Mutations in a nanobody against a bacterial MmcQ/YjbR family protein

The target was a bacterial DNA-binding protein of the MmcQ/YjbR family. Its site comprised two helical stretches and the adjoining loops, with both hydrophobic and acidic side chains. All structures and binding outcomes here were computed, and none was measured experimentally.

Target sequence: MAKAKRHTPRKTKAKRGVNYARVQEIARELPGVEDSTSYGTPALKVRGTLLARLKEDGETLVLKTTFTDRELLLGAAPDVFYLTDHYLKYPWILVRLPQIDESFLRELMAEAWQLSAPASLVKEREKG

Starting nanobody sequence: EVQLVESGGGLVQAGGSLRLSCVASGITLMNNLIAWYRQPPGNERDWVATIRRTGTLYADSVKGRFTVSRDNAKNTLYLQMNSLEPEDTATYYCWDGQQKIWGQGTLVTVSS

Co-folded model of the target and the binder:
Amino acid sequence: MAKAKRHTPRKTKAKRGVNYARVQEIARELPGVEDSTSYGTPALKVRGTLLARLKEDGETLVLKTTFTDRELLLGAAPDVFYLTDHYLKYPWILVRLPQIDESFLRELMAEAWQLSAPASLVKEREKG
Amino acid sequence: EVQLVESGGGLVQAGGSLRLSCVASGITLMNNLIAWYRQPPGNERDWVATIRRTGTLYADSVKGRFTVSRDNAKNTLYLQMNSLEPEDTATYYCWDGQQKIWGQGTLVTVSS
Repeated sequence: MAKAKRHTPRKTKAKRGVNYARVQEIARELPGVEDSTSYGTPALKVRGTLLARLKEDGETLVLKTTFTDRELLLGAAPDVFYLTDHYLKYPWILVRLPQIDESFLRELMAEAWQLSAPASLVKEREKG
Repeated sequence: EVQLVESGGGLVQAGGSLRLSCVASGITLMNNLIAWYRQPPGNERDWVATIRRTGTLYADSVKGRFTVSRDNAKNTLYLQMNSLEPEDTATYYCWDGQQKIWGQGTLVTVSS
């Protein structure tokens, strides 16, 4: 049997999170980050290593993390972070960009950069 | 032993403000990912807000009205709740993601 129609979603057009253009601006503040593509969508790389990519929906960021941090984020902010079976074995987390605050994204981007950047670049930044 | 203790709940008129506290012992909150949840009467717990080192996140229903902050010297997390609505009535809990522990909760009742 077909399910009854859902109520009109309460999605307002007033965005409270960030869009990908803002993600790019934040990421470019980090050394060696450049715009690229991955699987046909926009991506961010540091010296050729993927640190983030935009999903086809234009609103979900796939972001490099650790398995430990992913577990924490999924538990602490389930409206913002999620995981699909595809990424279960890989250290990535899915971020709903309309739901994330810029201050939190900056912390996560810096950590993703540290995980993805060459060790020499990380050491250079720590000195500087 | 690790404990989280919430306080500051009470009865408040719609449109009013209230500040909740979550005091930790046995751990240092500064480095932990800490969240506020709430459980409306007869419902499941809903996520409200999260703080990491300095970054914060808010559920859409409270964005712009609630502010989470931390006082590291007092090992205390705060939830400032402004423009309260009857729908904000709930028992509020803090949760430490690293320790996977909950506080005992503090009741907030918003009357119309």

Residues are numbered sequentially along each chain, not by an antibody convention. In the starting design, nanobody CDR2 lay against the target surface around F104 and E107, and CDR3 against E71 to A76. Each design was made from, and compared with, the best so far, called the baseline. Mutations always refer to the nanobody.

The first design carried G97A in CDR3, where glycine had only grazed target L72. It was predicted to bind better and became the baseline. A97 packed against L72, and nanobody L33 gained contact with target F104. The added methyl group probably filled a small hydrophobic gap.

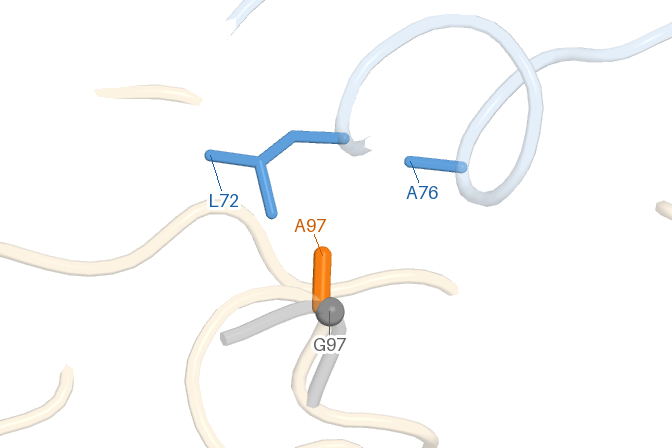
G97A near target L72 and A76, with the old side chain in gray, the new one in orange and target residues in blue. Only one of the repeated predictions is pictured each time, with dashes for its possible hydrogen bonds; the text follows the consensus of the predictions, so the two can differ.

L57D and Y58R were combined in CDR2. L57 had nestled among target V80, F81, I100, D101 and F104, while Y58 skimmed D101. Predicted binding was reduced. The nanobody adopted a different pose, with neither new residue in steady contact. A carboxylate was probably ill suited to the largely hydrophobic patch around L57.

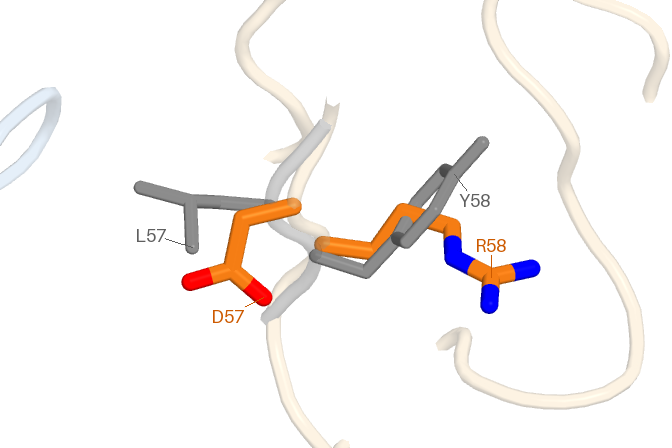
L57D and Y58R, with the earlier nanobody overlaid on the new pose and no target residue near enough to draw.

L57S replaced the same leucine, alongside A59D at a residue that lightly touched target D79. This design came out behind in the prediction. The pose again changed, leaving S57 brushing target A76 and D59 without a stable contact. Lost hydrophobic packing or repulsion from D79 could have been responsible.

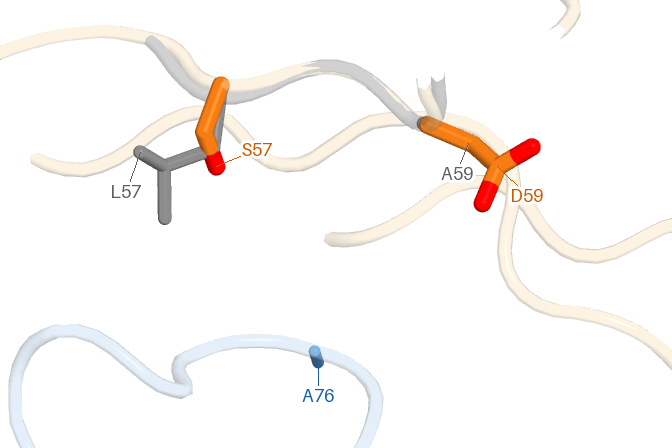
L57S and A59D with target A76, the earlier nanobody overlaid on the new pose.

R53G and T54K altered the CDR2 residues facing target E107. R53 had barely reached it, whereas T54 hydrogen-bonded to it through both backbone and side chain. Predicted binding was essentially unchanged, so the baseline was retained. G53 made no steady contact, K54 only grazed S103 and E107, and nanobody L33 lost F104. The T54 hydrogen bonds appeared dispensable here.

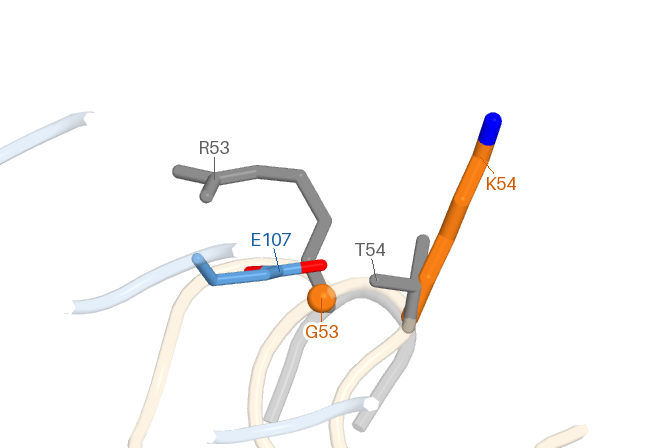
R53G and T54K beside target E107.

T54I alone removed the hydroxyl that bonded to target E107. The design was predicted to bind about as well as the baseline and was not adopted. I54 kept the backbone hydrogen bond, suggesting that the hydroxyl contributed little.

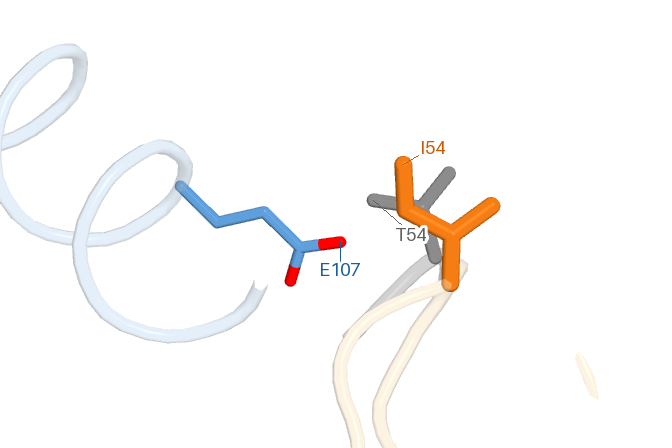
T54I beside target E107.

R52W in CDR2 was paired with Q98H in CDR3. R52 had packed against target F104 and formed a salt bridge with E111, and Q98 had rested on L72. The pair was predicted to stabilize the complex and entered the baseline. W52 covered F104, E107, L108 and E111, while H98 stayed on L72. Nanobody R53 now packed against E107 and took over the E111 salt bridge, although G55 lost its backbone bond to E107. Broader packing with the charge pairing preserved may explain the gain, but the mutations were not separated.

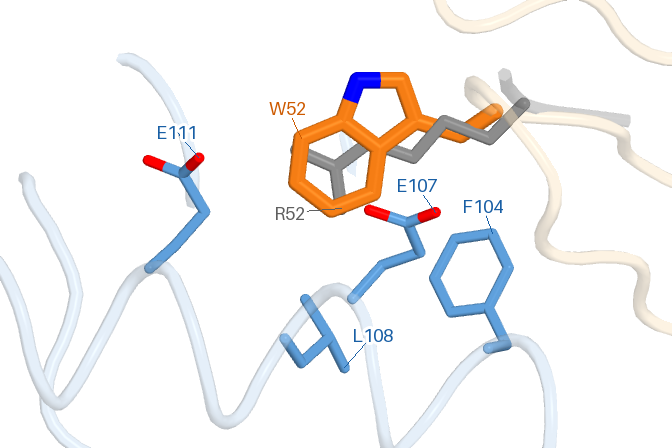
R52W with target F104, E107, L108 and E111.

T54Q and L57Y changed the threonine bonded to target E107 and the leucine in the hydrophobic patch. Predicted binding was sharply reduced. The complex could not be modelled with confidence, so contacts offered no explanation. Since position 54 had tolerated other residues, the bulkier tyrosine was the likelier cause.

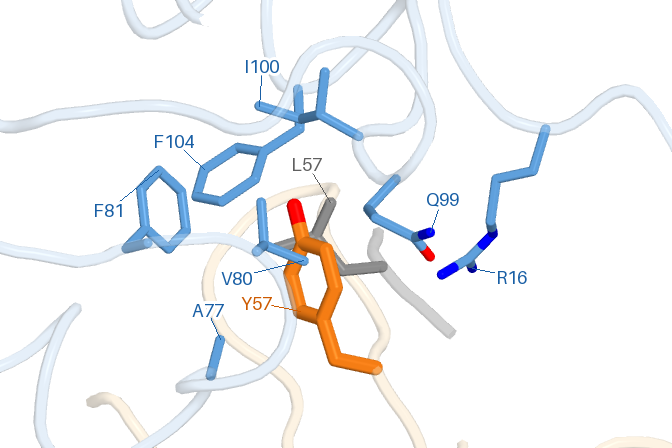
L57Y with target residues including V80, F81, I100 and F104.

A35L enlarged a CDR1 residue that sat against target A76, and W52V shrank the side chain spanning F104 to E111. The design came out far behind in the prediction, with no reliable pose. Crowding at A76 and lost coverage around F104 were both plausible.

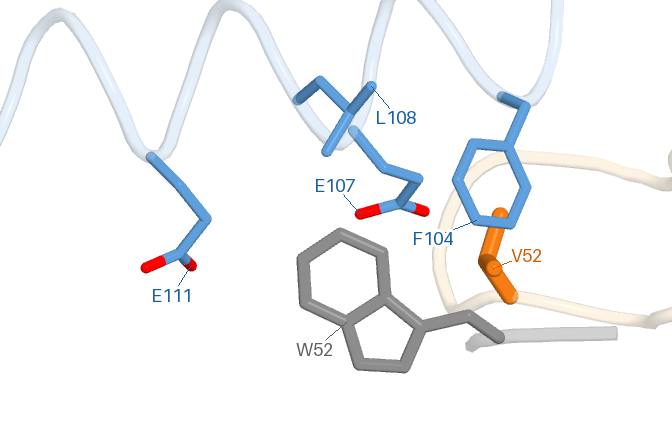
W52V overlaid on the earlier pose, with target F104, E107, L108 and E111.

L57V shortened the leucine in the hydrophobic patch, while A97Y enlarged the alanine against target L72. Together they were predicted to destabilize the complex severely. No dependable pose emerged. Valine may have underfilled its site, or tyrosine may have overfilled a space suited to a methyl group.

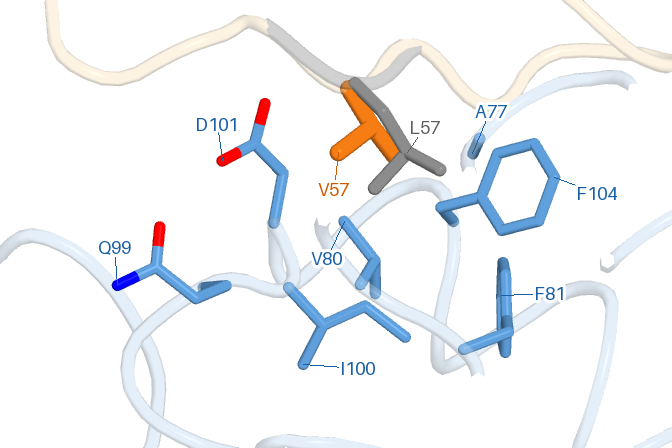
L57V overlaid on the earlier pose, with target residues including V80, F81, I100 and F104.

G55Y and T56I followed in CDR2. G55 had lain loosely over target S103, F104 and E107, and the T56 backbone had hydrogen-bonded to S103. The design was predicted to bind much worse. Y55 packed against the residues glycine had skimmed and bonded to E107, but I56 lost the S103 bond. Nanobody L33 also lost F104, and R53 packing and the T54 backbone bond at E107 disappeared. The new contacts may have come at the cost of displacing the loop.

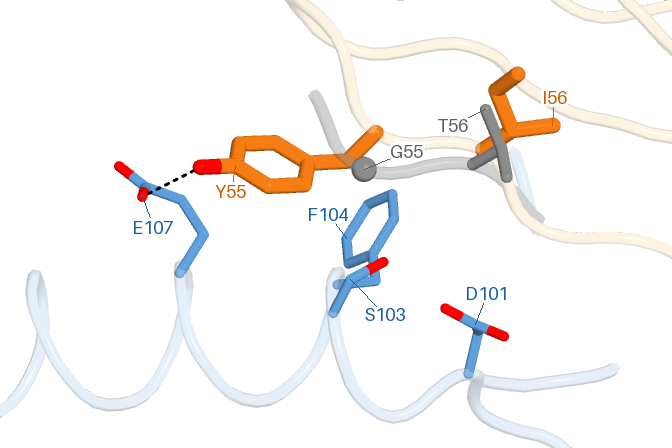
G55Y and T56I with target D101, S103, F104 and E107.

T54L and T56I replaced the threonines bonded to target E107 and S103. Predicted binding was reduced. Both backbone hydrogen bonds survived, so the contacts did not readily explain the decline. The earlier tolerance of T54I pointed tentatively to T56I.

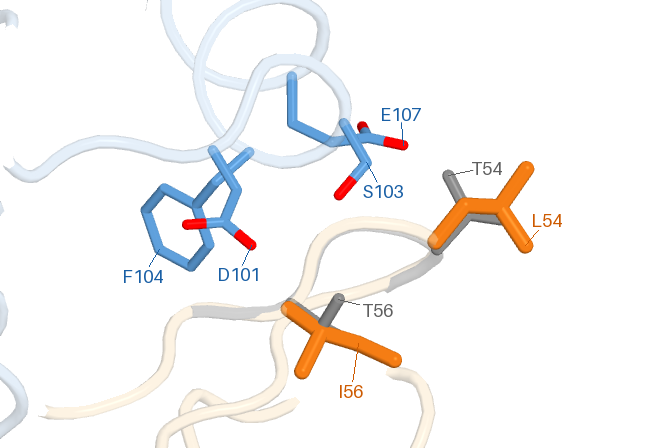
T54L and T56I with target D101, S103, F104 and E107.

G55R and Y58F changed residues with only light contacts, G55 to target S103, F104 and E107, and Y58 to D101. This design fell well behind in the prediction. R55 packed against S103 and F104, bonded to the S103 backbone and formed a salt bridge with E107, while F58 made no steady contact. Nanobody L33, R53 and T54 suffered the same losses as with G55Y, again suggesting a disturbed loop.

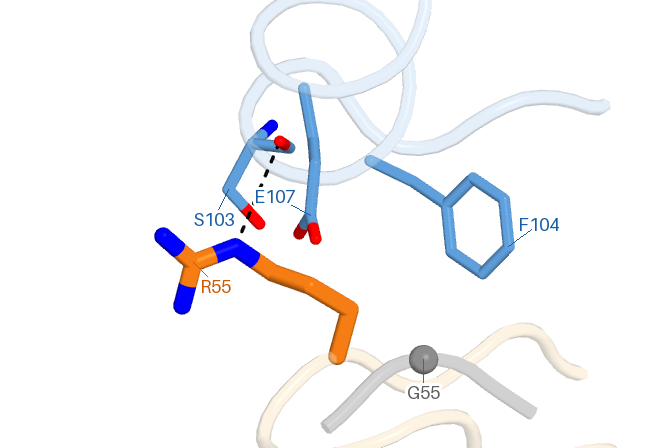
G55R with target S103, F104 and E107.

A59Y enlarged the residue near target D79, and W95T removed a CDR3 ring that lay over G75 and A76. Predicted binding was greatly reduced. Neither new residue held a contact, nanobody W47 lost P78 and V80, and L33 lost F104. Tryptophan may have been needed to cover the flat surface left by glycine and alanine, although Y59 could also have interfered.

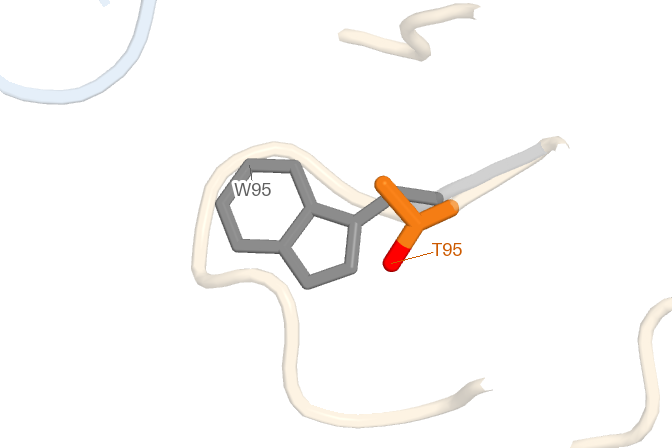
W95T, with the earlier nanobody overlaid on the new pose and no target residue near enough to draw.

A59V alone made a smaller change next to target D79. It came out level in the prediction, and the baseline stood. Valine touched D79 as lightly as alanine had, consistent with a peripheral position.

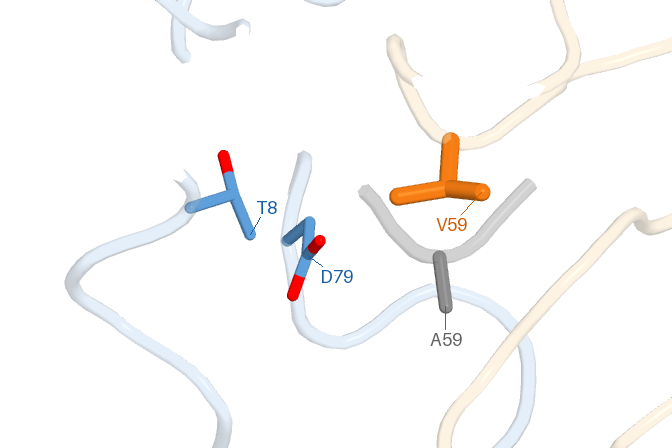
A59V with target T8 and D79.

G55E and L57M changed the glycine over target S103, F104 and E107 and the leucine in the hydrophobic patch. The complex was predicted to be strongly destabilized. E55 bonded to S103 and packed against S103 and F104, while M57 kept V80, F81 and F104 but lost I100 and D101. The losses at nanobody L33, R53 and T54 recurred. An acid near E107 and a less complete fit at position 57 may both have mattered.

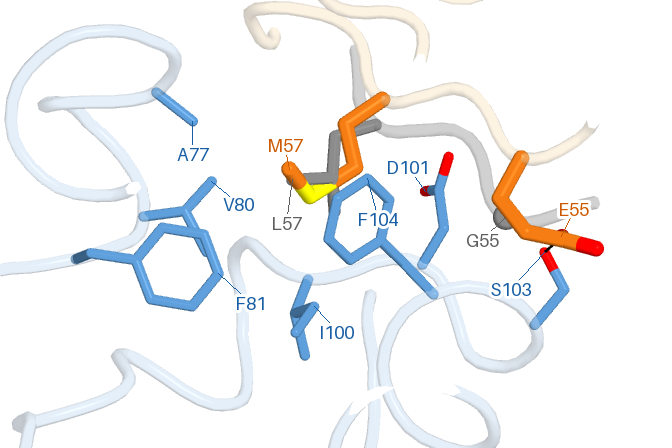
G55E and L57M with target residues including V80, F81, S103 and F104.

W52N alone replaced the ring covering target F104, E107, L108 and E111. The design was predicted to bind far worse. N52 reached only F104, and the R53 salt bridge to E111 was lost, as were the backbone bonds from T54 and T56 to the target. A long or large side chain here apparently helped seat the whole loop.

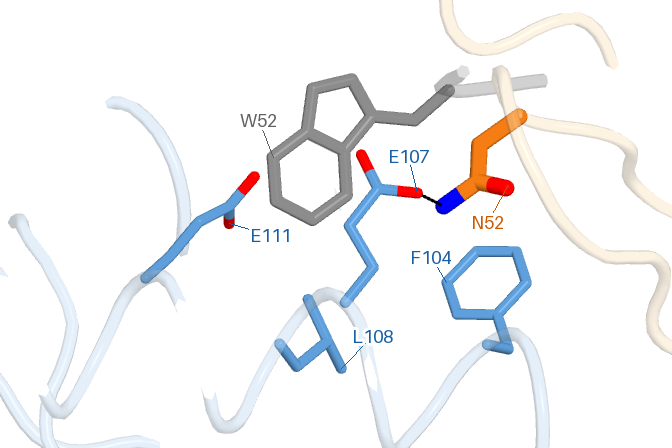
W52N with target F104, E107, L108 and E111.

W52R returned that tryptophan to arginine, while G55L added a side chain where glycine skimmed target S103, F104 and E107. Predicted binding was improved, and this design became the baseline. R52 packed against F104 and regained the E111 salt bridge, and L55 packed against S103, F104 and E107. Nanobody L33, R53 and T54 lost the same contacts as in the other position 55 designs, so those losses alone could not explain the earlier declines. Those designs had all kept W52, and a side chain at 55 may fit better beside flexible arginine. Leucine's hydrophobicity may also have helped, but neither mutation was tested alone.

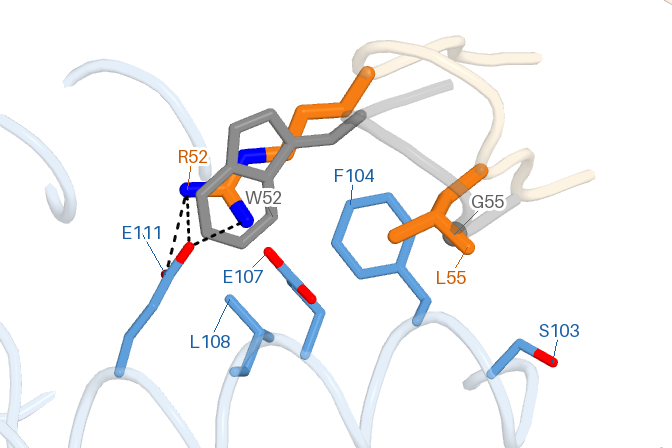
W52R and G55L with target S103, F104, E107, L108 and E111.

This design was the best overall. It differed from the start by G55L, G97A and Q98H, had a confidently modelled interface and was predicted to bind far better.

Final nanobody sequence: EVQLVESGGGLVQAGGSLRLSCVASGITLMNNLIAWYRQPPGNERDWVATIRRTLTLYADSVKGRFTVSRDNAKNTLYLQMNSLEPEDTATYYCWDAHQKIWGQGTLVTVSS

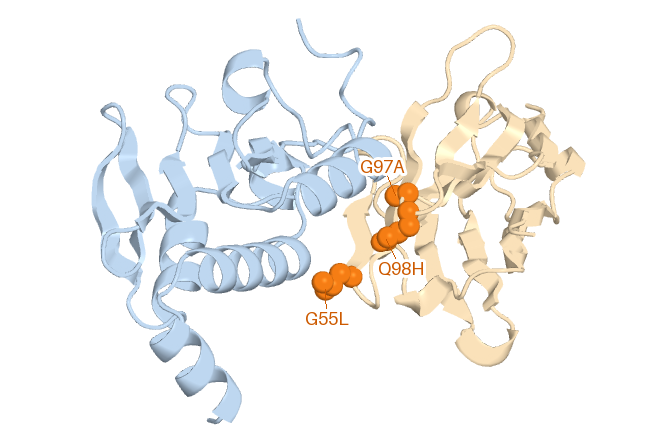
The final complex, with the target in pale blue, the nanobody in pale orange and side chains that differ from the start as orange spheres.

The predictions favored hydrophobic coverage around target F104, with charge pairing at its edge. This meant leucine at nanobody position 57 against V80, F81, I100 and F104, and either W52 with G55 or, better, R52 with L55. In the latter arrangement R52 paired with target E111, and R53 with E107 and E111. Around target L72 to A76, the favored design used small A35 and A97 alongside L33, W95 and H98. Nanobody Y37, W47 and T50 bonded to the target backbone at G75 and A76, and K100 and D60 paired with target E71 and R16, though these residues were never varied.

Positions 54 and 59 tolerated modest changes without predicted gain. The predictions most clearly disfavored a short side chain at 52. Designs that replaced L57, T56 or W95, put bulky residues at 35 or 97, or set an aromatic or charged residue at 55 beside W52 also fell behind, although each carried a second mutation.